The target is a DUF6036 domain-containing protein from Aquificaceae.

Target sequence: MRHIYEELAKSLAERNLRARIIAVGRSALELYGIEAQYTQDIDFELIADEEVWNEIGRLIEGLGVRADYGEDFDRWSVVPMPKGYRERVECVIKFGDVEICVLDPVDYVIAKLRRGTAEDEMDAQAVMRKFNLSREDIEERLKLVKPVKDVEFFLFKKRMESFLSGAS

Starting minibinder sequence: QRPLTRDEERKVDRFARAAVVAYRREYGIELSPEEEARLYRFFAELFAEQARRGTIRFRYRPLLREARRRLDQ

In silico complex, binder last:
């Protein structure tokens, strides 16, 4: 999937477009240097002007992949991202004015637990191992997740507690 | 229109629920159960259409403005 992100960035840069793409989901694992399990999807937050928004759908179709993308990854779930997550991203690919970034590893773990399927937990565990993250690292970052009056937030907290208890 | 797969249905539900919460956060408005159901249905129908094409696009600000307009009708 790194190749797909590179081709997307190249295509946008060739058109003299400016964009920041924050890769999320399973496809971002290769950008962390983690051997990825099979996936045919890319998922990303797009920070760009209207011209990019008008062009990017066609470019994605040309790559032959499925993609979910939007302007505010924080709002993709009832559970918000940790405050400041965009300031902690790391740019890992650049072509002209187009950057492909990844979440800080701690923010990635929290993001995967917003949905928290078995596959999400496997991905989160892989990131925790790669970056030697501790339970304390996650718990400290969780202080930046604004509580929401919704059963989904309660369930998120339970999933996170279970995940951290099972993660070594 | 083809029926959604089970995975597509779960995704649409998750994003539609998130969009209703985003609407409340953006406008700071208490919504009646009927208004929430209308918003959910609007978002779910939109995301279902997108999911059938294989790509969900979350351009929230235009989306929330359209949803607000429909509620004011």
């Amino acid at each position: 999937m790194r190749h797909i992100y590179e081709e997307l960035a190249k295509s946008l840069a060739e058109r003299n477009l400016r964009a920041r793409i924050i890769a999320v989901g399973r496809s971002a694992l290769e950008l962390y240097g983690i051997e990825a399990q099979y996936t045919q999807d890319i998922d990303f937050e797009l920070i760009a002007d209207e011209e990019v928004w008008n062009e990017i759908g066609r470019l994605i179709e040309g790559l032959g992949v499925r993609a979910d993308y939007g302007e505010d990854f924080d709002r993709w779930s009832v559970v918000p991202m940790p405050k400041g997550y965009r300031e902690r991203v790391e740019c890992v690919i650049k072509f002209g004015d187009v950057e492909i970034c990844v979440l800080d590893p701690v923010d990635y773990v929290i993001a995967k637990l917003r949905r928290g399927t078995a596959e999400d937990e496997m991905d989160a565990q892989a990131v925790m191992r790669k970056f030697n993250l501790s339970r304390e690292d996650i718990e400290e970052r969780l202080k930046l997740v604004k509580p929401v009056k919704d059963v989904e937030f309660f369930l998120f907290k339970k999933r996170m507690e279970s995940f951290l208890s099972g993660a070594s | 229109q083809r029926p959604l797969t089970r995975d597509e249905e779960r995704k649409v539900d998750r994003f539609a629920r998130a969009a209703v919460v985003a609407y409340r956060r953006e406008y700071g408005i208490e919504l009646s159960p009927e208004e929430e159901a209308r918003l959910y249905r609007f978002f779910a129908e939109l995301f279902a259409e997108q999911a059938r094409r294989g790509t969900i696009r979350f351009r929230y600000r235009p989306l929330l403005r359209e949803a607000r307009r429909r509620l004011d009708q």

Nothing here has been measured in an assay: all structures and effects on binding are computed predictions.

## Variant 1

Given the binder swaps arginine 14 to glutamine and arginine 59 to glutamine, this variant is expected to bind less well than the starting design, which remains the baseline. Both glutamines keep their neighbours, target Arg115 and Trp53 respectively, but loop position 59 loses its salt bridge to target Glu50. That missing charge pair is a plausible cause.

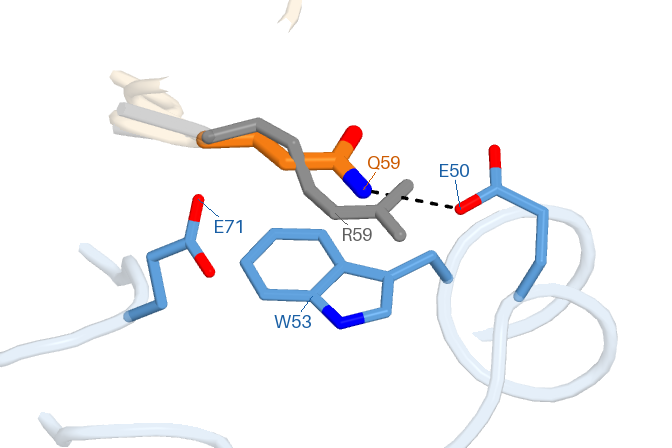
Arginine 59 to glutamine, with the old side chain gray, the new one orange, and target Glu50, Trp53 and Glu71 blue. Here and below, any dashes link polar atoms that lie close in one sampled model; the description keeps to bonds found in a majority of the models.

## Variant 2

Swapping isoleucine 56 to arginine and phenylalanine 58 to aspartate should make binding far weaker. The binder's strand still pairs with the target's through its backbone. However, Arg56 brings a like charge near target Arg75, and Asp58 trades aromatic contact with target Trp76 for a salt bridge to that arginine, apparently a poor exchange.

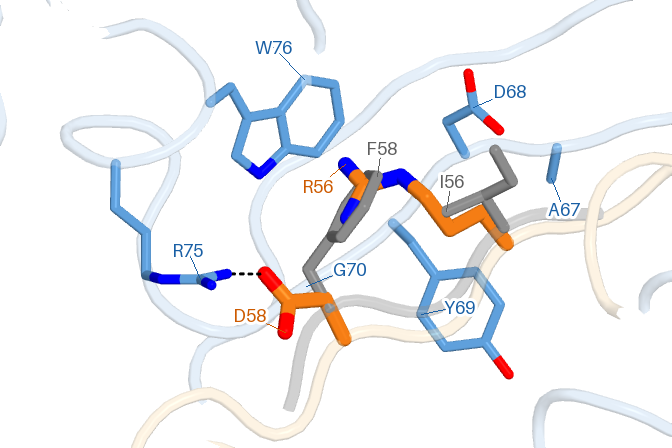
Isoleucine 56 to arginine and phenylalanine 58 to aspartate, near target Asp68, Arg75 and Trp76.

## Variant 3

With arginine 57 to valine, phenylalanine 58 to histidine and tyrosine 60 to phenylalanine, predicted binding improves, and all three swaps enter the baseline. Val57 gives up target Trp53 but stays against Tyr69, while His58 preserves the strand pairing and contact with target Trp76. In the binder's third helix, Phe60 loses a hydrogen bond to the backbone of target Arg75 but reaches Trp76. This added aromatic contact may help, although no swap is isolated.

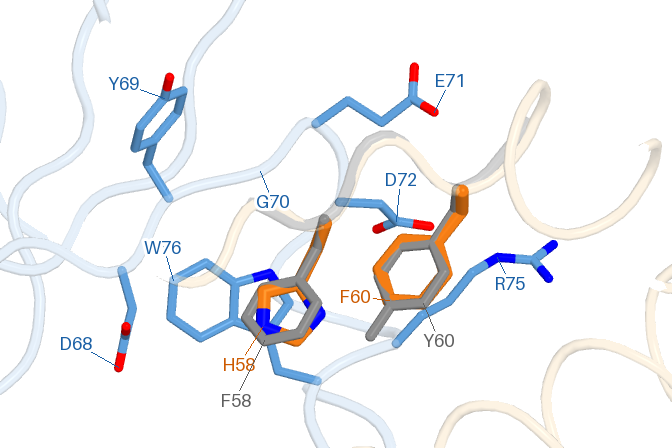
Phenylalanine 58 to histidine and tyrosine 60 to phenylalanine, near target Tyr69, Glu71, Arg75 and Trp76.

## Variant 4

Compared with the baseline, the binder carrying arginine 17 to histidine and phenylalanine 60 to lysine shows a large loss of predicted affinity. In the first helix, His17 no longer forms the salt bridge to target Glu152. Lys60 still meets target Trp76 but loses contact with Arg75 and the backbone hydrogen bond to Glu71. Either swap could be responsible.

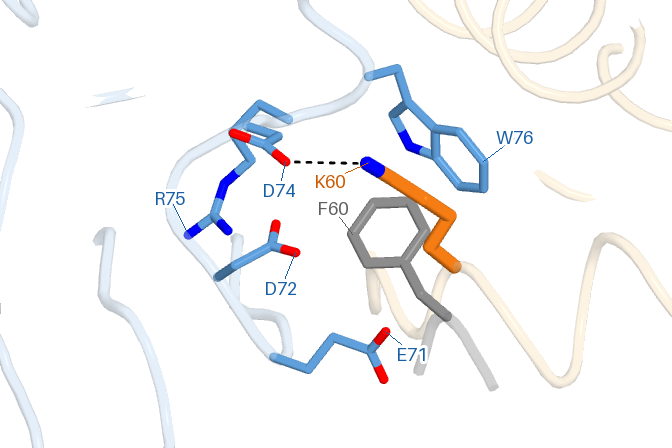
Phenylalanine 60 to lysine, beside target Glu71, Arg75 and Trp76.

## Variant 5

Given isoleucine 56 to leucine and leucine 64 to lysine, the variant is expected to fall short of the baseline in binding. Leu56 reproduces the old strand contacts, whereas Lys64 loses a marginal contact with target Arg75, and binder Phe60 parts from target Trp76. Packing around the third helix may therefore be disturbed.

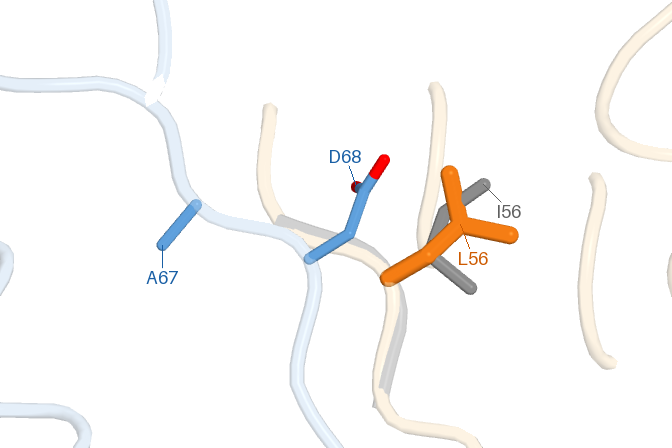
Isoleucine 56 to leucine, beside target Ala67 and Asp68.

## Variant 6

Swapping glutamate 26 to histidine and threonine 55 to valine should make binding tighter, and both are carried forward. His26 only grazes target Arg75, where glutamate made a salt bridge. Val55 loses its contacts with target Ala67 but keeps Tyr69, and binder Phe15 now meets target Asp68. Valine generally suits strands, but the contacts, mostly losses, do not explain the gain.

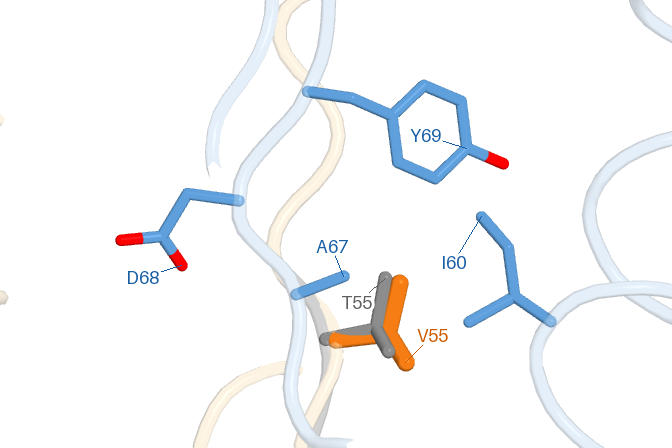
Threonine 55 to valine, among target Ile60, Ala67, Asp68 and Tyr69.

## Variant 7

With alanine 18 to serine and phenylalanine 60 to tyrosine, modelled binding deteriorates sharply. Ser18 adds a hydrogen bond to the backbone of target Trp76, but Tyr60 loses contact with that tryptophan and its backbone hydrogen bond to target Glu71. Hydroxyl groups are costly to remove from water, and this patch may not repay that cost.

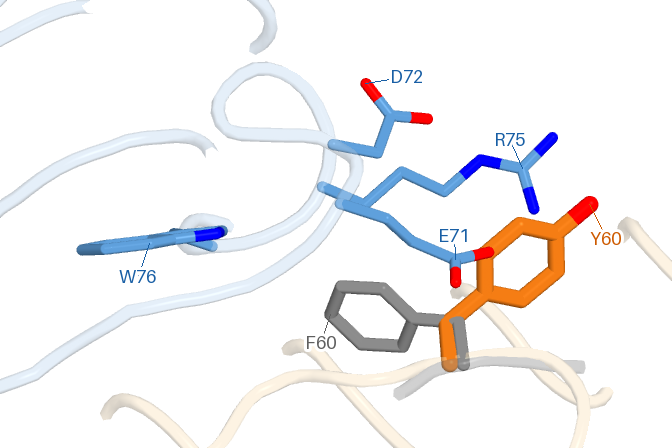
Phenylalanine 60 to tyrosine, near target Glu71, Asp72, Arg75 and Trp76.

## Variant 8

The binder carrying alanine 51 to proline and leucine 64 to phenylalanine shows much lower computed affinity than the baseline. Phe64 skims target Arg75 as leucine did. Position 51 loses its faint contact with target Arg66, binder Glu8 its salt bridge to that arginine, and binder Phe60 its contact with target Trp76. Proline, lacking a backbone amide hydrogen, may distort the second helix.

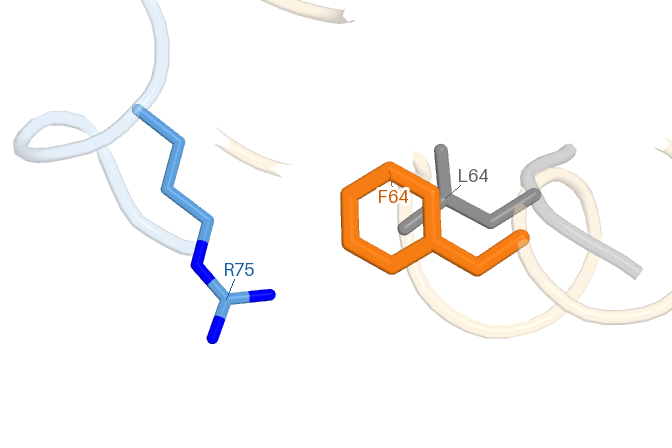
Leucine 64 to phenylalanine, beside target Arg75.

## Variant 9

Given arginine 14 to aspartate, phenylalanine 15 to asparagine and histidine 58 to arginine, binding is expected to fall below the baseline. Arg58 keeps the strand pairing and gains a salt bridge to target Asp68. However, Asp14 scarcely reaches target Arg115, and Asn15 only brushes target Asp68 and Trp76. Looser packing along the first helix probably outweighs the new charge pair.

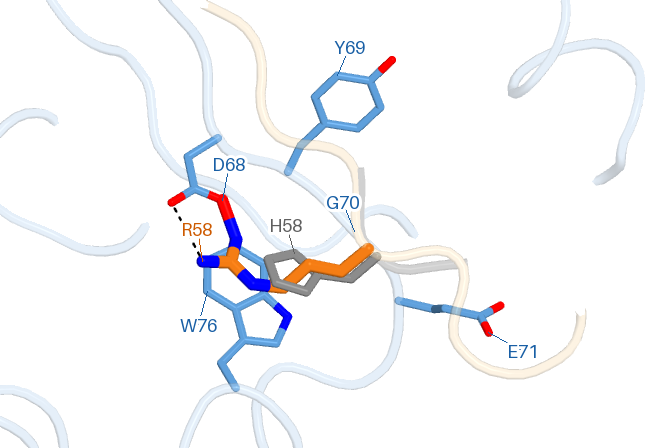
Histidine 58 to arginine, near target Asp68, Tyr69, Glu71 and Trp76.

## Variant 10

Swapping arginine 14 to lysine, phenylalanine 15 to tyrosine and arginine 17 to alanine should weaken binding greatly. Tyr15 adds a hydrogen bond to target Asp68, but Lys14 leaves target Arg115, Ala17 cannot bridge to target Glu152, and binder Val21 separates from target Val78. Removal of the arginines seems the likelier cost.

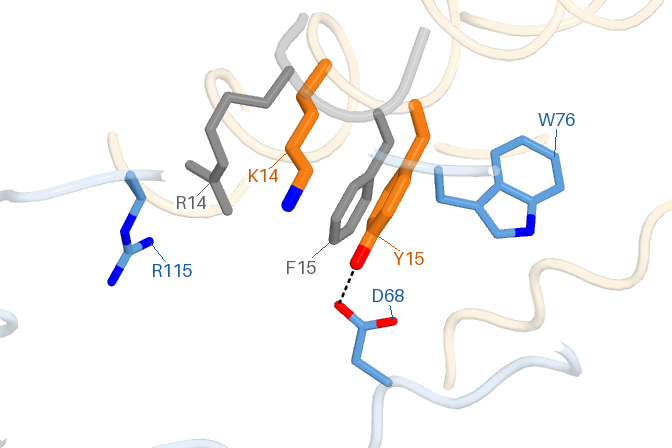
Arginine 14 to lysine and phenylalanine 15 to tyrosine, near target Asp68, Trp76 and Arg115.

## Variant 11

With lysine 11 to tyrosine, histidine 26 to aspartate and valine 57 to leucine, predicted binding declines. Asp26 forms a salt bridge with target Arg75, and Leu57 extends to target Trp53. Tyr11, however, forfeits the lysine's packing and salt bridge with target Asp68, which may matter more than either addition.

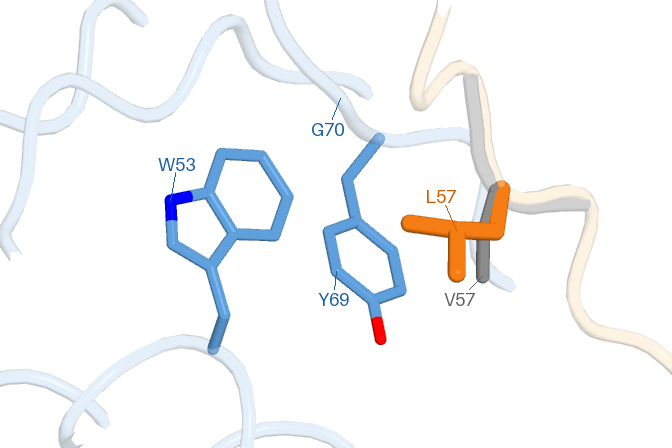
Valine 57 to leucine, beside target Trp53, Tyr69 and Gly70.

## Variant 12

Against the baseline, the binder carrying lysine 11 to arginine and arginine 25 to asparagine shows a steep drop in modelled affinity. Arg11 keeps the salt bridge to target Asp68 but no longer nestles against it, and binder Glu8 loses its bridge to target Arg66. Asn25 drops light contacts with target Val78 and Val148. These modest changes do not fully explain so large an effect.

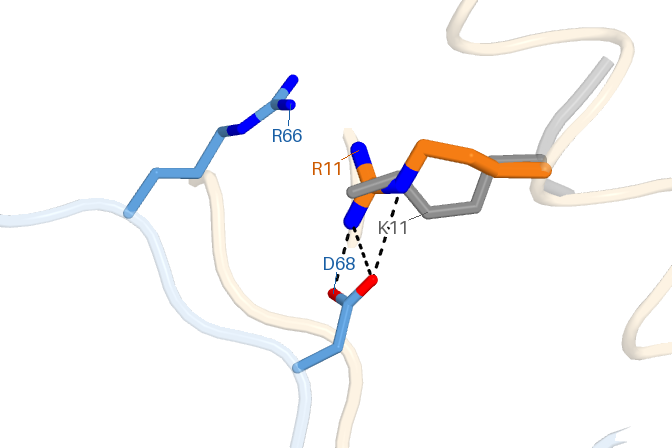
Lysine 11 to arginine, beside target Arg66 and Asp68.

## Variant 13

Given phenylalanine 15 to tryptophan and arginine 17 to asparagine, the variant is expected to bind far less well than the baseline. Trp15 keeps target Trp76 but loses Asp68, and binder Phe60 comes away from target Trp76, perhaps through crowding. Asn17 lacks the salt bridge to target Glu152, as did histidine and alanine in other strongly disfavoured variants.

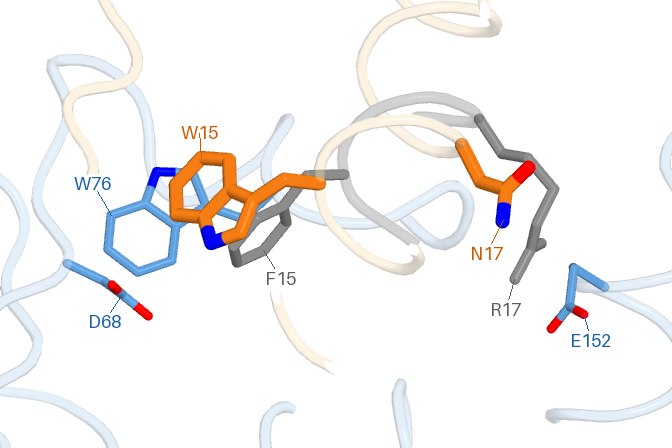
Phenylalanine 15 to tryptophan and arginine 17 to asparagine, near target Asp68, Trp76 and Glu152.

## Variant 14

Swapping phenylalanine 15 to tyrosine and leucine 64 to phenylalanine should tighten binding, and the pair joins the baseline. Tyr15 keeps its ring against target Asp68 and Trp76 while adding a hydrogen bond to the aspartate; Phe64 remains at the fringe of target Arg75. The hydrogen bond is an attractive explanation, though not isolated. These swaps appear separately in variants 10 and 8, which suggests that the accompanying changes drive the losses there.

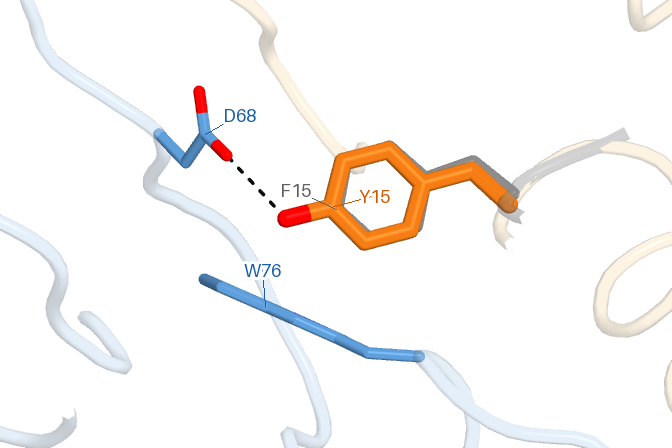
Phenylalanine 15 to tyrosine, beside target Asp68 and Trp76.

## Variant 15

With glutamate 8 to asparagine, alanine 51 to lysine and phenylalanine 64 to glutamine, computed binding worsens greatly. Position 8 has no stable contact in either design, and position 64 stays peripheral. Lys51 gains a salt bridge to target Asp68 but approaches the positive Arg66, while binder Lys11 no longer rests against that aspartate. Repulsion and competition between the lysines may contribute.

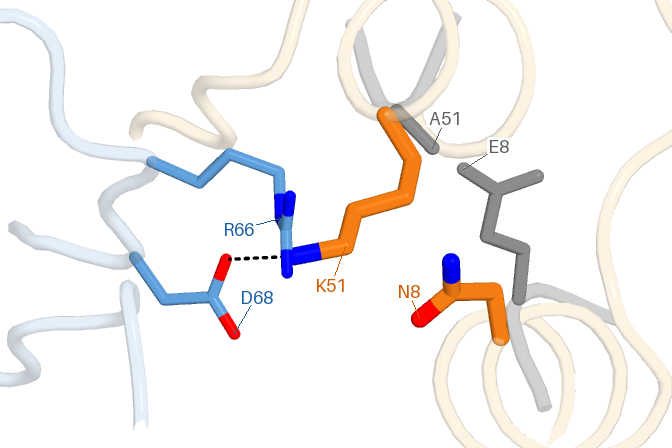
Alanine 51 to lysine and glutamate 8 to asparagine, with target Arg66 and Asp68.

## Variant 16

Relative to the baseline, the binder carrying alanine 18 to valine and arginine 25 to histidine shows a large loss of predicted affinity. Val18 loses target Val78, and His25 lacks the baseline's salt bridge to target Asp74. Binder Tyr15, Arg17 and Ala22 also disengage from target Trp76, Glu152 and Arg75 respectively, suggesting that the branched valine wedges the first helix away.

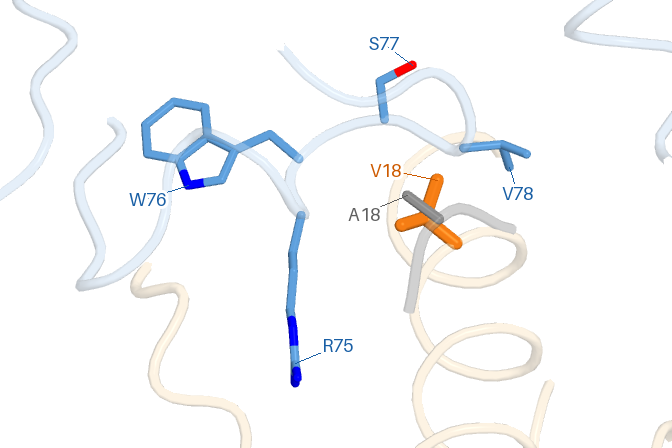
Alanine 18 to valine, among target Arg75, Trp76, Ser77 and Val78.

## Implications for design

The best design overall is variant 14, which combines its own swaps with those of variants 3 and 6. It is predicted to bind far better than the starting design, through a confidently modelled interface.

Final sequence: QRPLTRDEERKVDRYARAAVVAYRRHYGIELSPEEEARLYRFFAELFAEQARRGVIVHRFRPLFREARRRLDQ

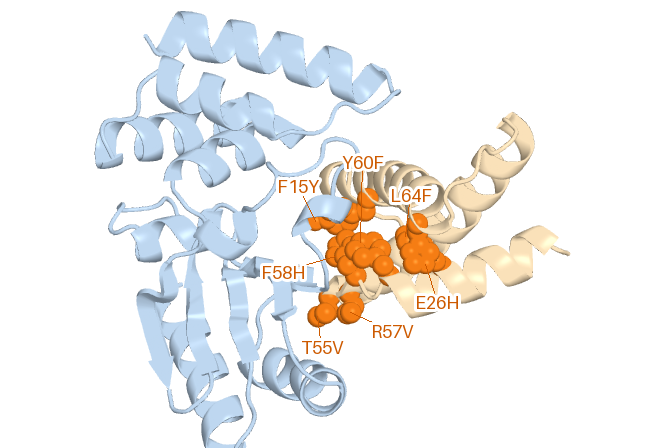
The final complex, with the target pale blue, the binder pale orange, and side chains that differ from the start as orange spheres.

The predictions favour a binder whose residues 54 to 58 pair, backbone to backbone, with target Ala67, Tyr69 and Glu71, with nonpolar, beta-branched side chains at 55 to 57. Around target Trp76 they favour the rings of binder Tyr15, His58 and Phe60, together with a small Ala18 that probably lets the first helix sit close. The preferred charge pairs join binder Lys11 to target Asp68, binder Arg59 to target Glu50, binder Arg25 to target Asp74 and, with the most repeated support, binder Arg17 to target Glu152. Binder Arg14 also seems worth keeping against target Arg115, despite their like charges.

Because swaps always come in groups, these preferences remain inferences. The predictions disfavour variants that replace those basic residues, introduce charge at binder positions 56, 58 or 60, enlarge position 18, or put proline in the second helix. A new salt bridge does not appear to compensate when established packing is lost.